The target is ferritin from Agarivorans; the sequence shown may be one domain of it: MRFNQLNLLLEHFVSCREAMQAMYRRLELNADSERVRMLLNYLQHQERENAAHLQAFISQAKPELLDTWTDIRLEQDLLDKVAKLSKPADMTSDDVGSLALELSEQSLGLLRLAKDELTMLGARQFLANLIEHQEKRQQQMVHATHRLDDI

The binder is a nanobody, numbered straight along the chain, and the starting design is: QVQLQESGGGSVQPGGSLTLSCAASGYTGFIKKIGWFRQAPGKENEGVAAIRWIGIRTTYADSVKGRFTISRDNAKDTVYLRMNSLKPEDTAIYYCASKRYGRRSRGSYDYWGQGTQVTVSS

A model of the two together, with the target as the first chain:
């Protein structure tokens, strides 16, 4: 996907968080375990909070910063992948936790790539601050899920 | 049901390079990750590398870190294993396999390809 304004890029990340919330709700409705449904409900709440924090961050930005011209292309379309996700009803808590961590890490990775493509110092610093806040929120989620991944 | 097809095996000299491909087809909606495994004559099957189907996380066996790279092309539903600085001890049949979400997997890889031979010798 190509983004020619900072505002459009930031709105894309809000949409990604909203799509993750909707995906977790779909998985919750299909899950066959109460423990898994409770975890998915927690993740829905977290993604609702993530979207609200991003919106607040955007609303506090100066309009001329949001209008910053960009030429950013992201190779991975997180929004499309989340929208197409089809998961079995028998997902485990480990499955859900590892999925949530992977999507959060991919979202942070895309933000870091976008920051590295910006040439305007004000826009770079704005994204750097946003990334720092998102990293803190991810640390809380990682702590709650306790995931180790191997081959 | 997932189907996996490996390709790219062959013979190379020590220090050479090969890239293996694993094309996934069929019902890929439940795939959690794709792994590469290898089995040398007289040895047990061992994990080489794995990549998440959704996301960016990769893992490697210690014996191949820094030499092998696993990657994915989402447009082709294909996973690659780029193997550099090959050694005679890398000689094996290499298999790709998929692991699904759900309790039925029991942590095991559920679907396996046919395998492709890699030979490293002078």

Every structure and outcome below is a structure prediction model's opinion of the interface; nothing here was measured in a lab.

## Gly29Asp/Ile56Pro

What happens to predicted binding with Gly29Asp/Ile56Pro is that it goes up, so both substitutions carry forward. Gly29, in CDR1, only grazes the target's Ser86 and Lys87; Asp29 makes a backbone hydrogen bond to Lys87. In CDR2, Ile56 has a backbone hydrogen bond to the target's Glu102, which Pro56 gives up for packing against Glu105. An acidic residue plausibly suits the neighborhood of Lys87, but the pair was tested together, so neither change can claim the gain.

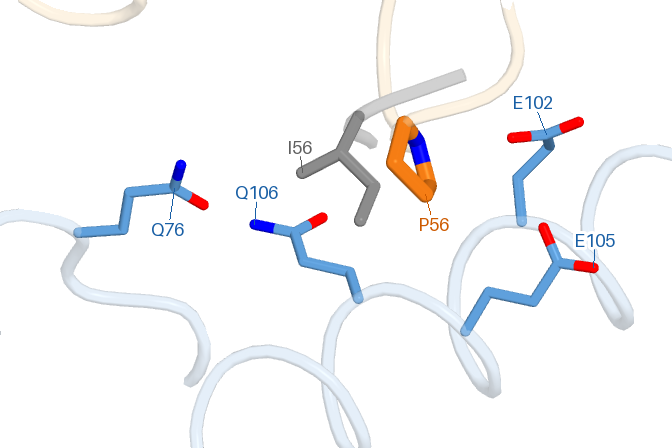
Close-up of Ile56Pro, old side chain gray and new one orange, with target residues Gln76, Glu102, Glu105 and Gln106 in blue. Throughout, dashed lines are the polar contacts of just the one model drawn; the text counts only contacts that most of the models share.

## Arg52His/Arg57Phe

Arg52His/Arg57Phe vs. the incumbent: predicted stronger, and this becomes the new incumbent. Both positions are in CDR2. Arg52 forms salt bridges with the target's Glu102 and Asp149; His52 keeps a hydrogen bond to Glu102 and packs there. Arg57 forms salt bridges with Glu102 and Glu105, while Phe57 swaps charge for packing on Leu101, Glu102, Glu105 and Leu148. Neighboring Ile54 also gains backbone hydrogen bonds to Glu102 and Gln106. Greasy contact with the two leucines may make up for the lost salt bridges.

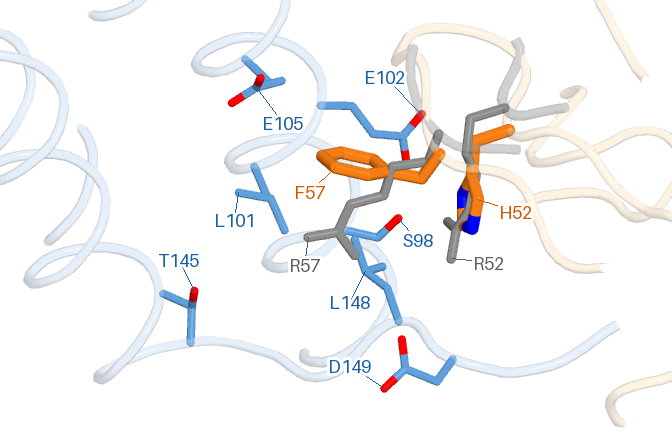
Close-up of Arg57Phe and Arg52His, with target residues Ser98, Leu101, Glu102, Glu105, Thr145, Leu148 and Asp149.

## Gly55Arg/Tyr101Thr

With Gly55Arg/Tyr101Thr in place, the binder is predicted to bind the target far worse, and the incumbent stays. Gly55, in CDR2, offers a backbone hydrogen bond to the target's Glu102. Tyr101, in CDR3, lies against Lys87, Pro88, Met91 and Asp95. The model can't place this variant with confidence, so there are no new contacts to read. Threonine is small and has no aromatic ring, which may leave that four-residue patch poorly covered, though Gly55Arg could be just as much to blame.

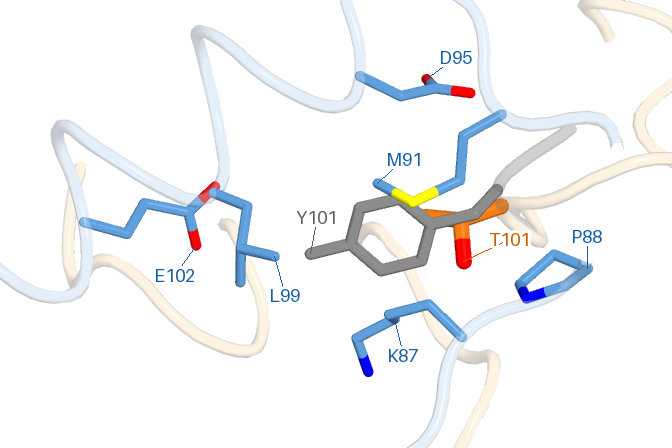
Close-up of Tyr101Thr, laid onto the earlier design's pose, with target residues Lys87, Pro88, Met91, Asp95, Leu99 and Glu102.

## Tyr101Arg/Tyr109Pro

Bearing Tyr101Arg/Tyr109Pro, the binder is predicted to bind the target much less strongly; the incumbent holds. Both tyrosines are in CDR3. Tyr101 covers the target's Lys87, Pro88, Met91 and Asp95, and Tyr109 packs against Ile151. Again the variant has no trustworthy placement, so its contacts are unknown. Two aromatic side chains disappear at once, a likely cost, but the pairing hides which matters more.

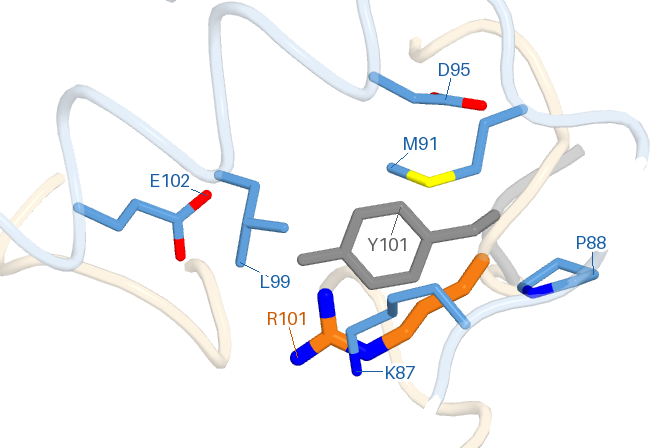
Close-up of Tyr101Arg, laid onto the earlier design's pose, with target residues Lys87, Pro88, Met91, Asp95, Leu99 and Glu102.

## His52Arg/Ile54Leu

What happens to predicted binding with His52Arg/Ile54Leu is that it stays about put, and the incumbent is kept. In CDR2, His52 hydrogen-bonds to and packs on the target's Glu102; Arg52 packs on Glu102 and Leu148 instead. Leu54 keeps Ile54's backbone hydrogen bonds to Glu102 and Gln106 and its packing on Glu102, losing only the touch on Leu103. Leucine and isoleucine are similar in size and greasiness, which fits the small effect.

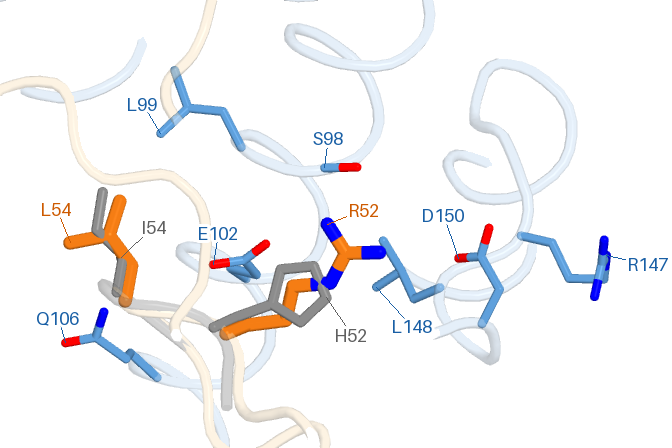
Close-up of Ile54Leu and His52Arg, with target residues Ser98, Leu99, Glu102, Gln106, Arg147, Leu148 and Asp150.

## Ile54Val/Tyr101Phe

Ile54Val/Tyr101Phe vs. the incumbent: predicted to be about equivalent, so nothing is carried forward. Phe101 packs on the same four target residues as Tyr101: Lys87, Pro88, Met91 and Asp95. That suggests the ring matters here more than the hydroxyl. Val54 trades the backbone hydrogen bond to Gln106 for one to Lys81 and adds packing on Leu99, keeping its contacts with Glu102 and Leu103. The binder's Arg72 now sits near Lys81, a like-charge pairing, without a visible penalty overall.

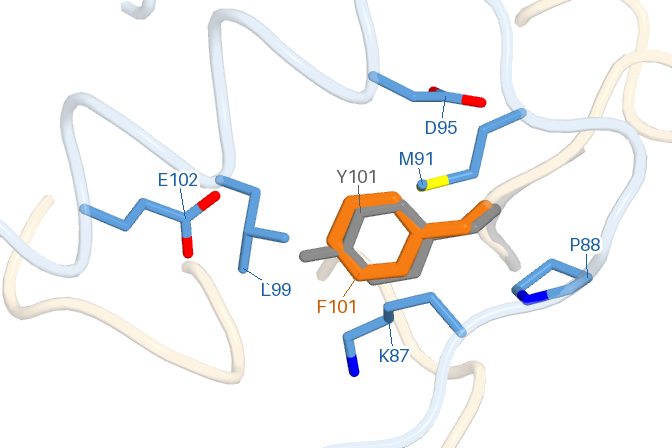
Close-up of Tyr101Phe, with target residues Lys87, Pro88, Met91, Asp95, Leu99 and Glu102.

## Tyr101His/Arg103Gln

With Tyr101His/Arg103Gln in place, the binder is predicted to bind the target far worse. The incumbent stays. Arg103, in CDR3, forms a salt bridge with the target's Asp32, shares backbone hydrogen bonds with Asp90, and packs on Asp90 and Thr92. Tyr101 has its usual patch around Pro88 and Met91. The model won't commit to a pose for the variant. Neutral glutamine can't replace the salt bridge, a plausible part of the loss, but His101 is changed at the same time.

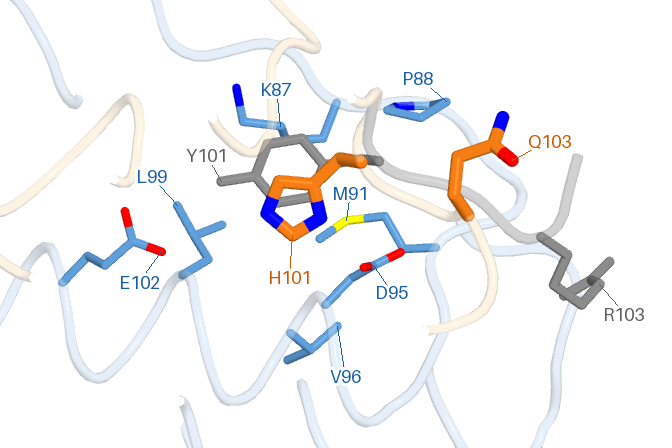
Close-up of Tyr101His and Arg103Gln, laid onto the earlier design's pose, with target residues Lys87, Pro88, Met91, Asp95, Val96, Leu99 and Glu102.

## Pro56Ile/Phe57Asp

Bearing Pro56Ile/Phe57Asp, the binder is predicted to bind the target much less strongly, and the incumbent remains. Ile56 regains a backbone hydrogen bond to the target's Glu102 and still packs on Glu105. Asp57 also has a backbone hydrogen bond to Glu102, but loses Phe57's packing on Leu101, Glu105 and Leu148. Nearby, Ile54 and Gly55 lose their backbone hydrogen bonds to Glu102. Asp57 is negative and sits close to Glu102 and Asp149, also negative, so repulsion is a reasonable suspect.

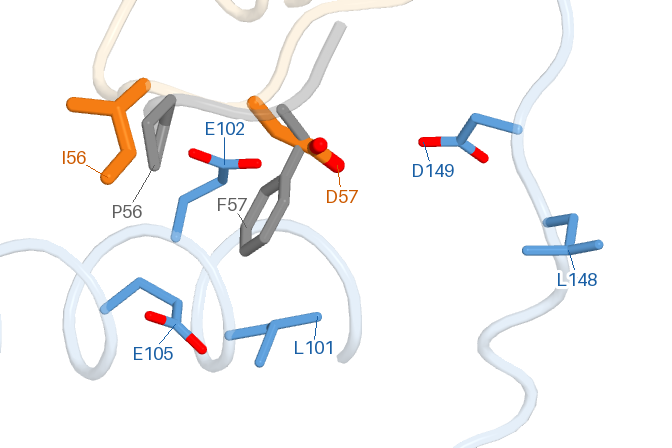
Close-up of Phe57Asp and Pro56Ile, with target residues Leu101, Glu102, Glu105, Leu148 and Asp149.

## Lys32Pro/Phe57Tyr

What happens to predicted binding with Lys32Pro/Phe57Tyr is that it goes down a long way; the incumbent is unchanged. Lys32, in CDR1, forms salt bridges with the target's Asp94 and Asp95, while Phe57 packs around Leu101 and Leu148. No reliable pose comes back for the variant. Proline carries no side-chain charge to answer those aspartates, which may hurt. Phe57Tyr looks milder on paper, but this pair can't clear it.

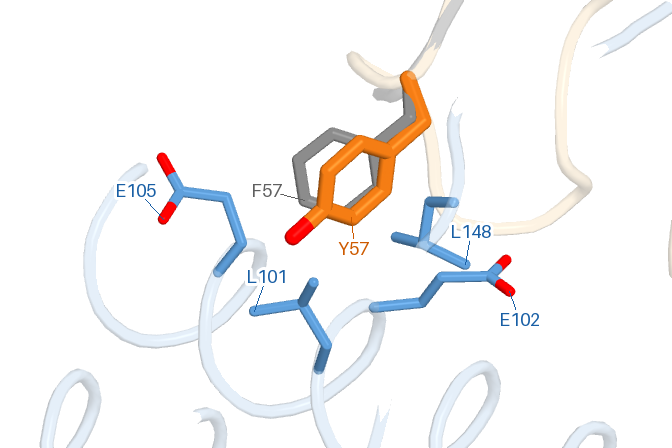
Close-up of Phe57Tyr, laid onto the earlier design's pose, with target residues Leu101, Glu102, Glu105 and Leu148.

## Thr59Ser/Gly102Ala

Thr59Ser/Gly102Ala vs. the incumbent: predicted far weaker, so the incumbent stands. On paper these are tiny edits. Thr59, in CDR2, packs on the target's Asp150 and Ile151; Gly102, in CDR3, makes a backbone hydrogen bond to Asp95. The variant's placement is too uncertain to compare contacts. Each substitution alters just one methyl group, and the old contacts alone don't explain so large a drop.

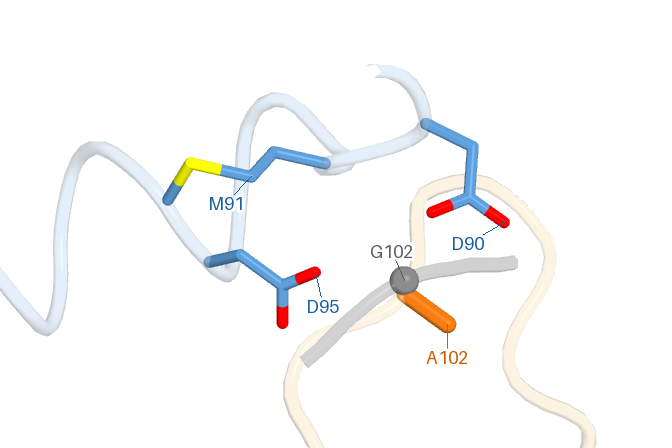
Close-up of Gly102Ala, laid onto the earlier design's pose, with target residues Asp90, Met91 and Asp95.

## Pro56Thr/Tyr101Thr

With Pro56Thr/Tyr101Thr in place, the binder is predicted to bind the target far worse, leaving the incumbent as it was. Pro56 packs on the target's Glu105, and Tyr101 covers Lys87, Pro88, Met91 and Asp95. The model is unsure where the variant sits. This is the second poor showing for Thr101, each with a different partner, which fits the idea that the patch needs an aromatic ring. Pro56Thr could still contribute.

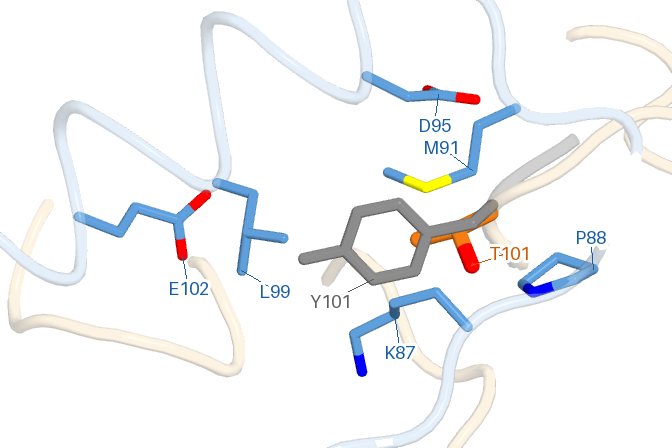
Close-up of Tyr101Thr, laid onto the earlier design's pose, with target residues Lys87, Pro88, Met91, Asp95, Leu99 and Glu102.

## Ile54Arg/Thr59Asn

Bearing Ile54Arg/Thr59Asn, the binder is predicted to bind the target less strongly, and the incumbent is retained. Arg54 has backbone hydrogen bonds to the target's Lys81 and Gln106 but none of Ile54's packing on Glu102 and Leu103. Asn59 actually adds side-chain hydrogen bonds to the backbone of Leu148, Asp149 and Asp150, while dropping the contact with Ile151. Losing greasy contact at both positions may outweigh the extra polar bonds.

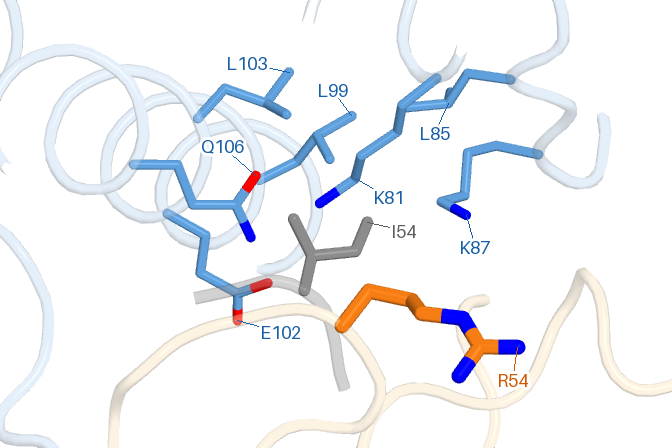
Close-up of Ile54Arg, with target residues Lys81, Leu85, Lys87, Leu99, Glu102, Leu103 and Gln106.

## Phe57Arg/Thr59Tyr

What happens to predicted binding with Phe57Arg/Thr59Tyr is that it goes up, making this the new incumbent. Position 57 returns to its original arginine, which now forms a salt bridge and a backbone hydrogen bond with the target's Glu102, a hydrogen bond to Ser98, and packing on Leu101. Tyr59 keeps Thr59's contacts with Asp150 and Ile151 and adds a hydrogen bond to, and packing on, Asp149. Lys33 also gains a salt bridge with Asp149, though Lys32 loses the one with Asp94. Tyrosine's larger, partly polar ring plausibly suits this mixed patch, but the gain belongs to the pair.

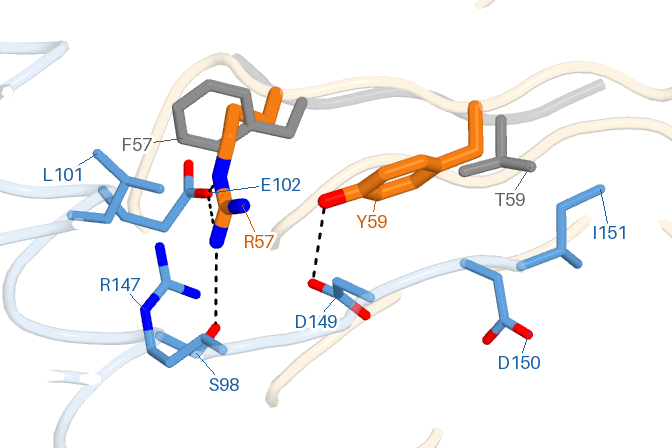
Close-up of Phe57Arg and Thr59Tyr, with target residues Ser98, Leu101, Glu102, Arg147, Asp149, Asp150 and Ile151.

## Arg57Ile/Arg100Gly

Arg57Ile/Arg100Gly vs. the incumbent: predicted far weaker, so the incumbent stays. Ile57 still packs on the target's Leu101, Glu102 and Glu105, but the salt bridge to Glu102 and the hydrogen bond to Ser98 are gone. Arg100, in CDR3, has only a glancing touch on Pro88 and Asp90, and Gly100 has no stable contact at all. Removing two positive charges near acidic residues may be the problem, though Phe57 did well earlier without a charge.

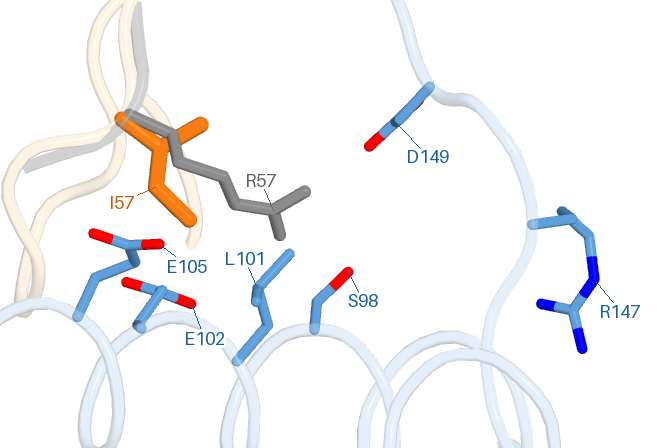
Close-up of Arg57Ile, with target residues Ser98, Leu101, Glu102, Glu105, Arg147 and Asp149.

## Gly55Asn/Tyr59Arg

With Gly55Asn/Tyr59Arg in place, the binder is predicted to bind the target far worse; the incumbent is kept. Arg59 gains a salt bridge with the target's Asp149 but loses Tyr59's packing on Asp150 and Ile151. Asn55 adds packing on Glu102, Glu105 and Gln106, while neighboring Pro56 loses its own packing on both glutamates. The bulkier residue at 55 may be displacing its neighbor, so new contacts needn't mean a net gain.

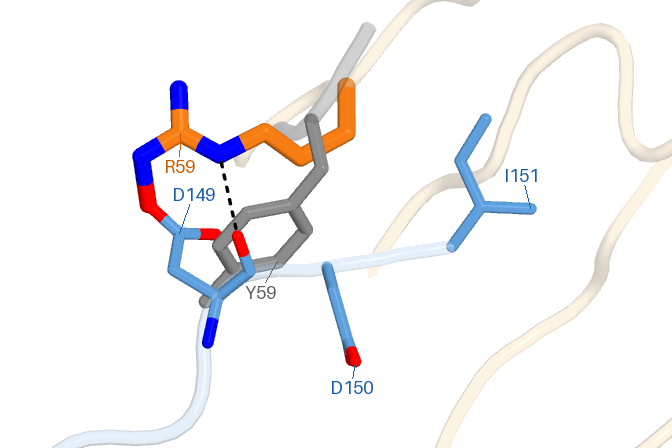
Close-up of Tyr59Arg, with target residues Asp149, Asp150 and Ile151.

## Asp29Gln/Gly55Tyr

Bearing Asp29Gln/Gly55Tyr, the binder is predicted to bind the target much less strongly, and the incumbent holds. Gln29 keeps the backbone hydrogen bond to the target's Lys87. Tyr55 packs on Glu102, Glu105 and Gln106 and gains a backbone hydrogen bond to Glu102. Meanwhile Pro56 again loses its packing on both glutamates, and Ile54 lets go of Leu99. Side-chain bulk at 55 seems a plausible culprit, although losing the negative charge at 29 can't be ruled out.

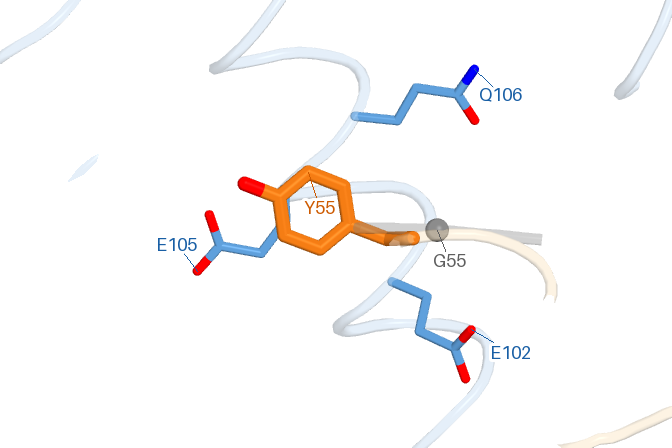
Close-up of Gly55Tyr, with target residues Glu102, Glu105 and Gln106.

## Arg100Lys/Arg103Tyr

What happens to predicted binding with Arg100Lys/Arg103Tyr is that it falls sharply; the incumbent is unchanged. Tyr103 keeps the backbone hydrogen bonds with the target's Asp90 and packs there, but loses the salt bridge with Asp32 and the packing on Thr92. Lys100 loses Arg100's faint touch on Pro88 and Asp90. Tyrosine can't supply the positive charge that Asp32 was paired with, which probably matters.

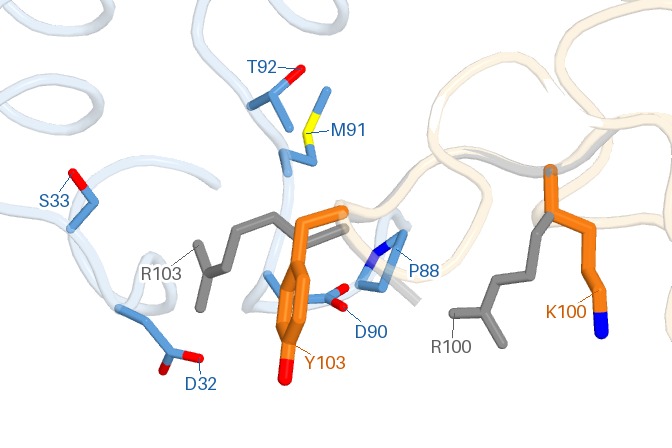
Close-up of Arg103Tyr and Arg100Lys, with target residues Asp32, Ser33, Pro88, Asp90, Met91 and Thr92.

## Lys32Ser/Arg57Asp

Lys32Ser/Arg57Asp vs. the incumbent: predicted far weaker, so the incumbent stands. Lys32 forms a salt bridge with the target's Asp95, and Arg57 forms one with Glu102 plus a hydrogen bond to Ser98. The variant gets no dependable pose. One positive charge is removed and another is reversed, all facing acidic residues, so electrostatics is the natural suspicion.

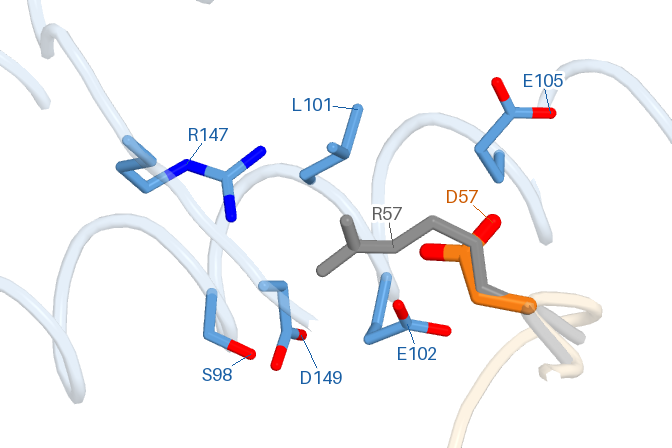
Close-up of Arg57Asp, laid onto the earlier design's pose, with target residues Ser98, Leu101, Glu102, Glu105, Arg147 and Asp149.

## Where it ends up

The overall best is the design from Phe57Arg/Thr59Tyr, predicted to bind far better than the start. It differs from the start by Gly29Asp, Arg52His, Ile56Pro and Thr59Tyr: QVQLQESGGGSVQPGGSLTLSCAASGYTDFIKKIGWFRQAPGKENEGVAAIHWIGPRTYYADSVKGRFTISRDNAKDTVYLRMNSLKPEDTAIYYCASKRYGRRSRGSYDYWGQGTQVTVSS

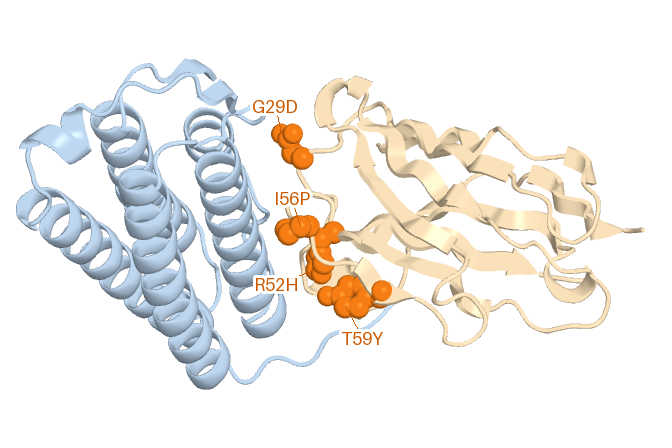
The whole final complex, target pale blue and binder pale orange, with the side chains that differ from the start as orange spheres.

## What this target wants from a binder

The predictions favor an aromatic ring at binder position 101, over the target's Lys87, Pro88, Met91 and Asp95. Phenylalanine does about as well as tyrosine, while threonine, arginine and histidine all appear in variants that fall far behind.

They also favor positive charge facing the target's acidic residues: Lys32 toward Asp95, Arg103 toward Asp32, and Arg57 toward Glu102. Position 57 tolerates phenylalanine in one context, but aspartate there does badly in both pairs that include it. Position 52 accepts histidine or arginine.

Position 54 wants a medium-sized greasy side chain: isoleucine, leucine and valine look interchangeable, and arginine looks worse. Tyr59 seems to suit the patch formed by Asp149, Asp150 and Ile151 better than threonine, but that gain came alongside Phe57Arg.

Keep glycine at 55, since arginine, asparagine and tyrosine all arrive with large predicted losses, and be cautious about changing Gly102, Pro56 or Tyr109. Most of these warnings come from paired substitutions, so single changes would be the way to firm them up.